Designing a minibinder against a Clostridium phage head morphogenesis protein

Target sequence: MNHKHTAEEIQKFVESLYAKSDEMIKELLKHQYKGKKQLEEEVMNLIFTYVVQNDMMNMPRKEQKKEIRKLDKFIDEFYKDDAEKQIGLLYSLLEENTDKVFKFYNYNVDKKEVKKIVKQSYKGRHFSENVWDNETQTAKYMKKQLFDFIQGKINVNQITKKITDLFGNSHYEARRLAETEVARCQSAAFDKFGNEVGIKKVKYRATLCNSCDKCKADDGKSFDFKDKIELPRHPFCQCYYDIVE

Starting binder: MADEESKAARALMQDAIRLQRFLRGAIELHRQGNGAAGESEGDSEEDEELRRLLREQREELIRQFREDEDEDEEEYIRFEMDDRRRRRRRRR

Backbone model:
């Protein structure tokens, strides 16, 4: 049998796949932090340059148009670069993790099959489409807030909170997607392996999940391989299977 | 768990408070420049010296902002990686 591992070994292995996603997210956060600080500096420069009344910008319309155009360009370029960086990092992570699942079970697979698993859609969408949607939507919201700030519709305190919130949302969406795709690729690689070697029964494990009642209720249950619950069940789901026979 | 959520909330609030402090400093320096300039319209030499001094103070505030940026990057990353808020956002 190509899968002689204890339950503890399987849990530590699956947990290690999420540790690799943490490394990816840290790298992305460095890029996002630099963009956040650059934007904050630009806001500070606006305050140095133009009239501020009651904590609101009050600049001539000609200068409003110039500053809006400059910030729109910065925001569009930043979130395009951030999306491309996130996609590249995630693609590399998922290829590595998928290959590691097959190696963990001592199952040989060619690189085309690894790439096929990574490129599979999840709930009708590829992960790159989700990255573009998330980053494009965030860029749109950020441009709206900066537009309102330049026009004196929101004050210094409000723009500060909006910048902080929108960068926090970018991190949240990136982590949500990365962890969900790690789970999907782990499950897809396990399914490929199990089908090829004829696994008959599996045991559901929710030992890495800490907040979903449905997942915890199924922990320790046995399923026929062909009838098992499809994973992940939801965003951030980290459930996995042990092999019974 | 409550303690970790409280730490995360305080760290996020501190980041926002830090930014607000720098932006308020910028507003104050701008107001000082406007007040002084309005008082001495006809004397170009005194106006030039005041504008130079305020520009130097603005440059120093920017320098402090950038210096804090370098020191705070690791703290920001630690805060964002400690993400009890993501687990709360999953509840619907």

All structures and effects on binding described here are a prediction model's presumably reasonable guesses, not measurements.

1. The starting binder is the baseline, and the mutant carries Y76F, I77L and E80D. Binder Y76 lies against target Y33 and K36, I77 against target K26, L29 and K30, and E80 touches target L29 and hydrogen-bonds to H171. Predicted affinity decreases, and the baseline stays. The model cannot place this mutant reliably, so there are no new contacts to interpret. Conservative replacements still alter shape and reach, but these cannot be judged separately.

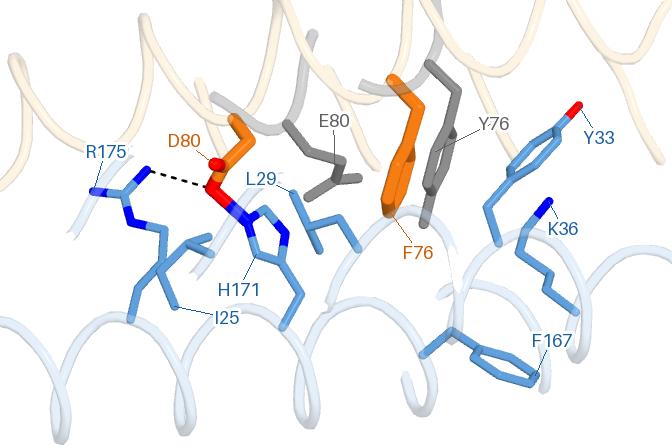
E80D and Y76F near target L29, Y33, K36 and H171, with old side chains gray, new ones orange and target residues blue. Only one of the repeated predictions is pictured each time, with dashes for its possible hydrogen bonds; the discussion ignores those that don't recur across predictions.

2. Next come I27L, E73Q and D83F. Binder I27 sits against target I47, V52 and V156, E73 touches target Y33, and D83 has no lasting partner. The set is predicted to be neutral and is not kept. L27 meets the same hydrophobic residues, suggesting that either isomer fits. Q73 adds a hydrogen bond to the backbone of target K30, while F83 finds no partner.

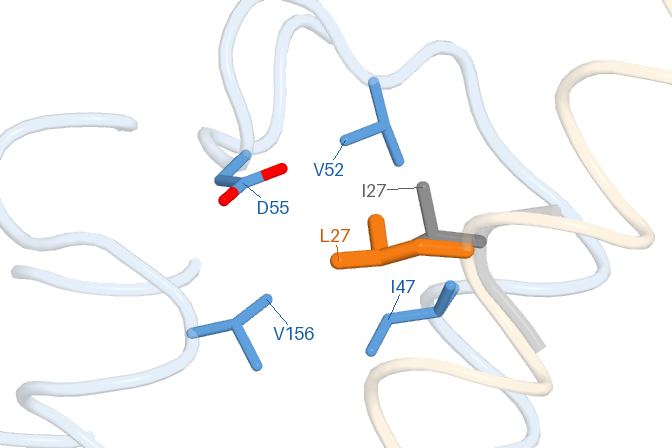
I27L beside target I47, V52, D55 and V156.

3. E73M acts alone on the second-helix glutamate that rests on target Y33. The mutant is predicted to bind better and becomes the baseline. M73 lies against both K30 and Y33 of the target. A flexible nonpolar chain probably suits an aromatic ring and a lysine's hydrocarbon stem better than a carboxylate, which is costly to strip of water.

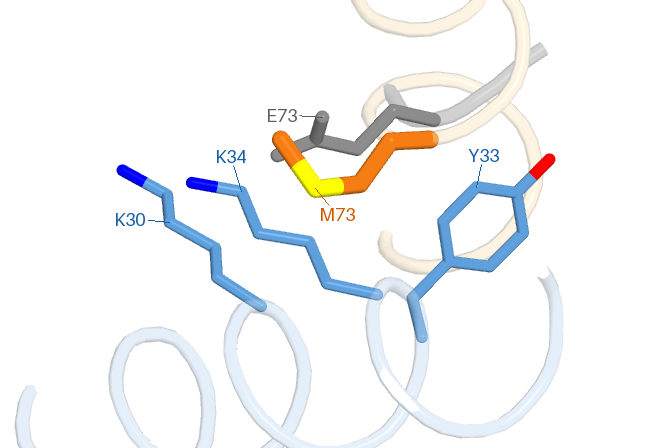
E73M with target K30, Y33 and K34.

4. L19I changes a first-helix leucine that contacts target E40 and T160. Predicted affinity is essentially unchanged, and leucine stays. Isoleucine reaches the same partners, so the position of the branch seems unimportant.

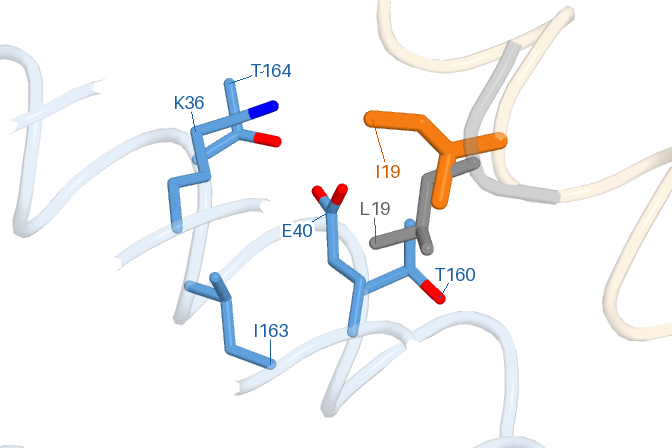
L19I among target K36, E40, T160, I163 and T164.

5. This mutant combines L19S, R66L and R84L. Binder L19 touches target E40 and T160, R66 forms a salt bridge with target E41, and R84 grazes target R175. Together they are predicted to be tolerated, without gain, and are dropped. S19 hydrogen-bonds to target E40, L66 gives up the salt bridge, and L84 settles against target R175. Gains may offset losses, or these positions may matter little.

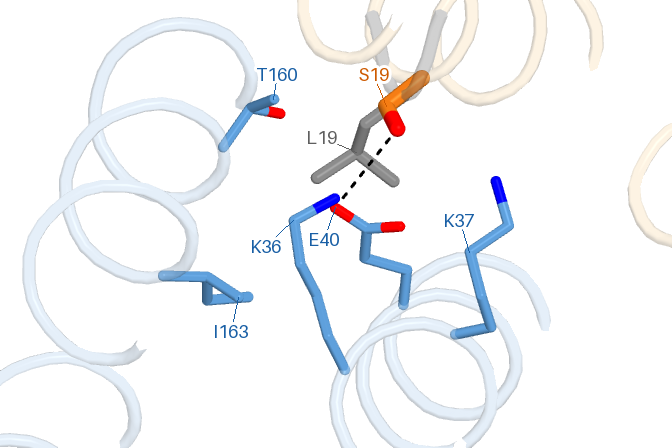
L19S near target K36, E40 and T160.

6. I62V shortens a second-helix side chain that leans on target F48. The replacement is predicted to be neutral and is not adopted. Valine still reaches the ring, so the lost carbon probably contributes little.

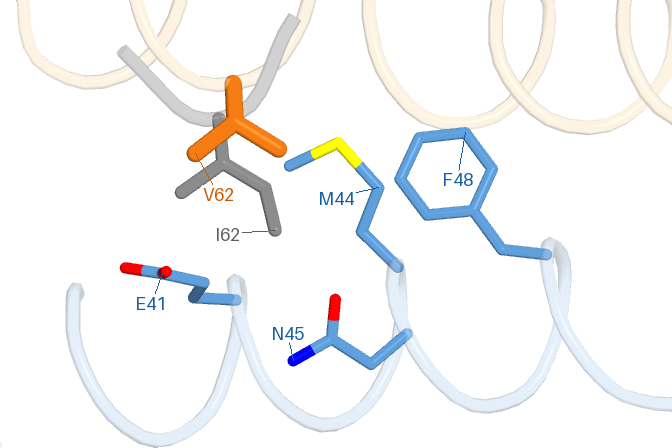
I62V facing target E41, M44, N45 and F48.

7. A26E puts a charge where the binder's alanine meets target I47 and F48. The mutant is expected to bind about as well as the baseline, which stays. The pose shifts, however: E26 has no stable partner, binder L19 leaves target E40 and T160, and binder M13 meets target E40 and V43. The model may be avoiding burial of the carboxylate, so a similar outcome need not mean a similar complex.

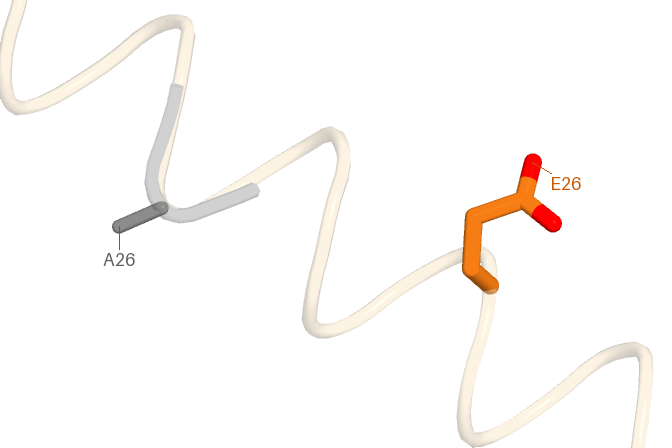
A26E with the old binder laid onto the new pose and no target residue close enough to draw.

8. A26E now comes with R84I and R88Q. Binder A26 contacts target I47 and F48, R84 brushes target R175, and R88 touches target F236 and forms a salt bridge with E179. Predicted affinity hardly moves, and none is retained. Again the pose shifts and E26 is left without a partner. I84 lies on target H171, Y172 and R175, while Q88 keeps F236 and hydrogen-bonds to E179. The repeated shift points to their shared replacement, A26E, as its likely cause.

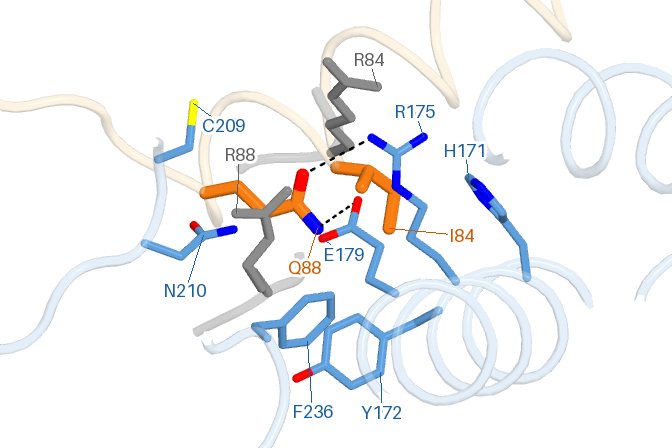
R84I and R88Q near target H171, Y172, R175, E179 and F236.

9. The replacements are L23F, N34Q and E69M. Binder L23 nestles among target V43, M44, I47 and V156, N34 has no regular partner, and E69 skims target Y33, K34 and K37. Predicted affinity increases greatly, and all three enter the baseline. F23 keeps the leucine's partners, Q34 just reaches target V51, and M69 lies along target K37. The larger ring plausibly fills the hydrophobic patch more completely, and methionine may cover a lysine stem as at position 73, but neither is tested alone.

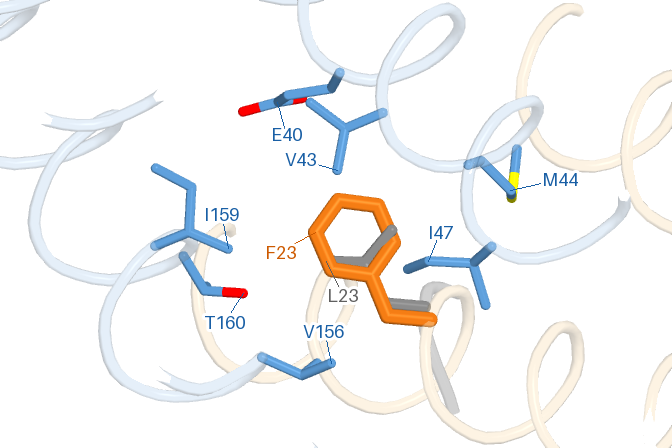
L23F among target V43, M44, I47 and V156.

10. R91S replaces an arginine near the binder's C terminus that only grazes target T207. The change is predicted to be neutral, so arginine remains. Serine hydrogen-bonds to the backbone of target L208 and C209. Such bonds on a loop may do little more than replace bonds to water.

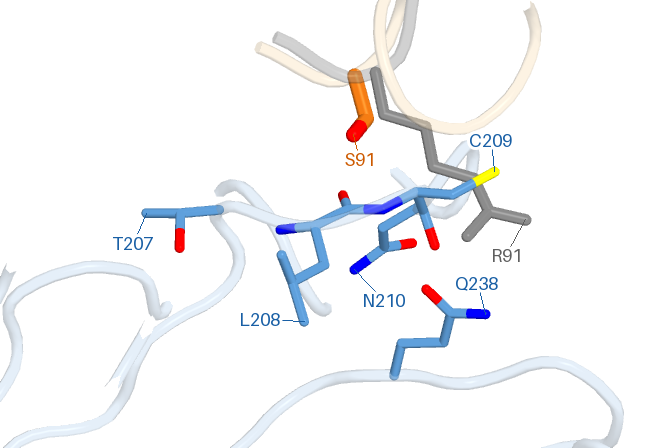
R91S beside target T207, L208, C209 and N210.

11. D15T, A26L and M73A are made together. Binder D15 hydrogen-bonds to target Y33 and forms salt bridges with K36 and K37, although it is also near the like-charged E40. Binder A26 touches target I47 and F48, and M73 spans target K30, Y33 and K34. The combination is predicted to be tolerated, with no advantage, and is set aside. T15 loses the polar bonds, A73 retains only target Y33, and L26 contacts target M44 and F48. Position 26 can evidently hold a larger nonpolar residue, whose packing may compensate for the losses.

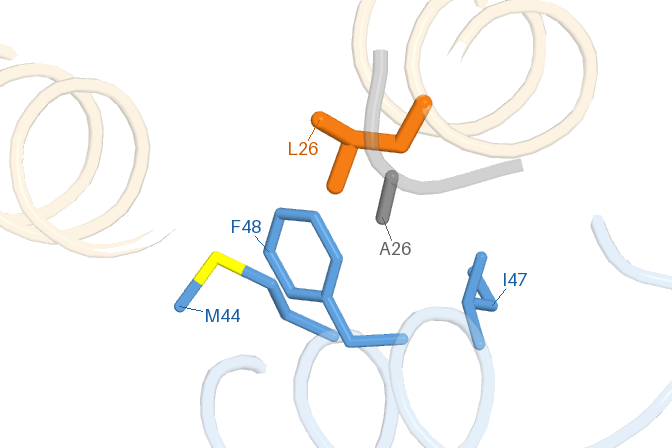
A26L against target M44, I47 and F48.

12. This mutant carries S6T, R24Y and H30S. Binder S6 makes no lasting contact, and R24 forms a salt bridge with target D55 and a hydrogen bond to N157. Binder H30 bonds to the backbone of target F48 and Y50 and also touches V51. The mutant is expected to be a stronger binder and becomes the baseline. T6 remains free, Y24 both rests on and hydrogen-bonds to target D55 and N157, and S30 bonds to the backbone of target I47. Tyrosine's added packing or serine's smaller size may bring a closer fit, but their contributions cannot be separated.

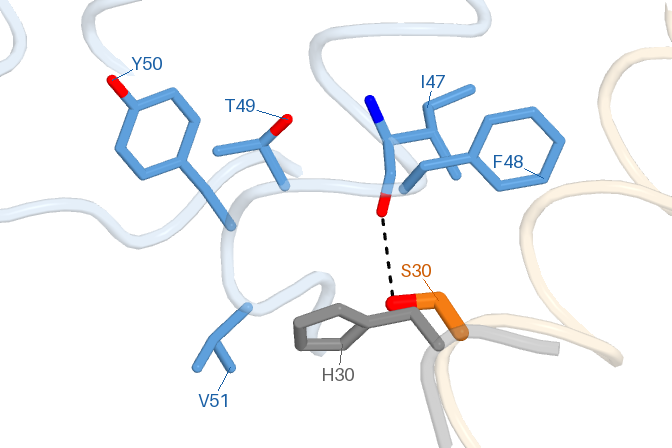
H30S next to target I47, F48, Y50 and V51.

13. Here the replacements are F65Y, E80V and R84I. Binder F65 covers target K37, E40, E41 and M44. Binder E80 hydrogen-bonds to target H171 and forms a salt bridge with R175, while R84 touches target D22 and R175. The set is predicted to be damaging and is discarded. Y65 adds hydrogen bonds to target E40 and the K37 backbone, V80 offers only packing on target L29 and H171, and I84 keeps only R175. Losing the glutamate's polar bonds is a plausible cause, since mutant 1 also replaces E80, though neither isolates it.

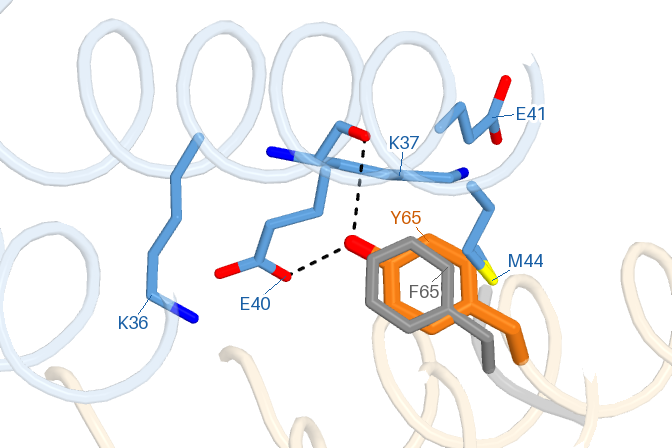
F65Y with target K37, E40, E41 and M44.

14. A26V is combined with L61N and R89S. Binder A26 meets target I47 and F48, L61 lies on target M44 and F48, and R89 has no stable partner. Predicted affinity decreases sharply, and the baseline stands. The pose shifts, V26 loses steady contact, N61 keeps only target F48, and S89 remains free. A polar amide probably suits this hydrophobic surface poorly. Valine's branching near the backbone may also interfere, but size alone is an unlikely explanation, given the leucine in mutant 11.

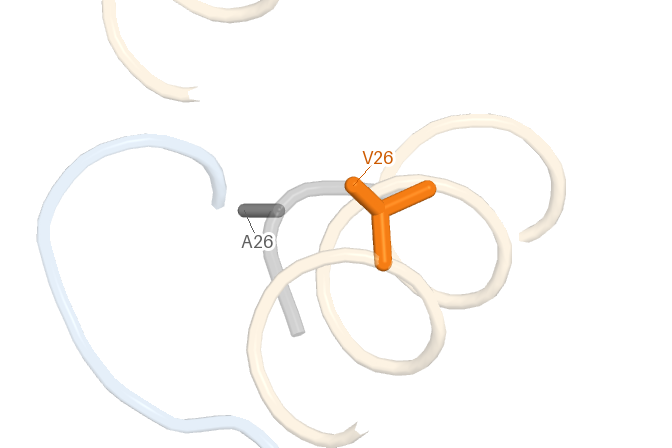
A26V with the old binder laid onto the new pose and no target residue near enough to show.

15. I17R changes a first-helix residue with no lasting target contact. It is predicted to be neutral and is not kept. Arginine finds no partner either, which probably explains the lack of effect.

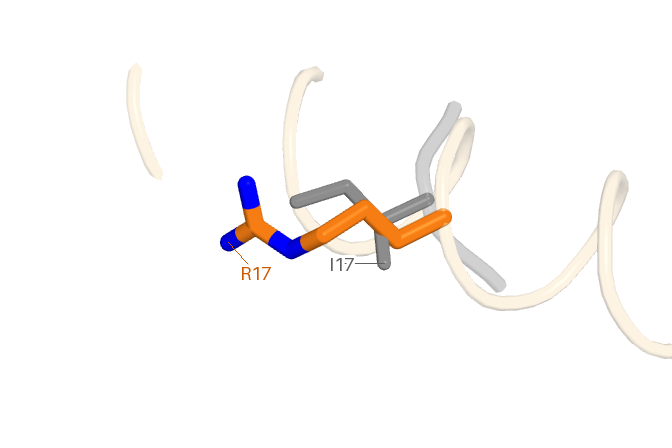
I17R, with no target residue close enough to draw.

The best design is mutant 12, which carries S6T, L23F, R24Y, H30S, N34Q, E69M and E73M. It is predicted to bind far better than the starting binder, with a confidently modelled interface.

Final binder: MADEETKAARALMQDAIRLQRFFYGAIELSRQGQGAAGESEGDSEEDEELRRLLREQREELIRQFREDMDEDMEEYIRFEMDDRRRRRRRRR

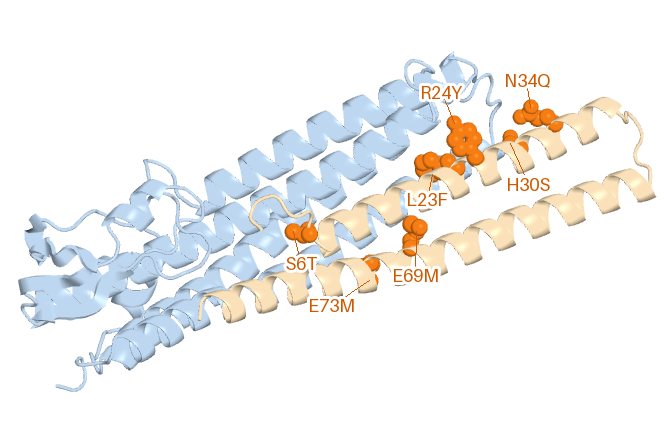
The whole final complex, with the target pale blue, the binder pale orange and side chains that differ from the start as orange spheres.

The predictions favor nonpolar coverage of target V43, M44, I47, F48 and V156. The binder supplies it with an aromatic F23, supported by F22, A26, L61, F65 and branched aliphatic residues at 27 and 62. Along target Y33 and its neighboring lysines, the predictions favor methionine at binder 73, the only gain traced to a single replacement, and perhaps at 69. Around this core, the favored design pairs binder Y24 with target D55 and N157, a small polar S30 with the target I47 backbone, and E80 with target H171 and R175.

Binder positions 17, 19 and 91 appear permissive, and extra hydrogen bonds alone bring no assured predicted gain. The models argue against glutamate at 26, which displaces the binder. More tentatively, because these replacements occur only in groups, they disfavor valine at 26, a polar residue at 61, and shortening or removing the acidic side chain at 80.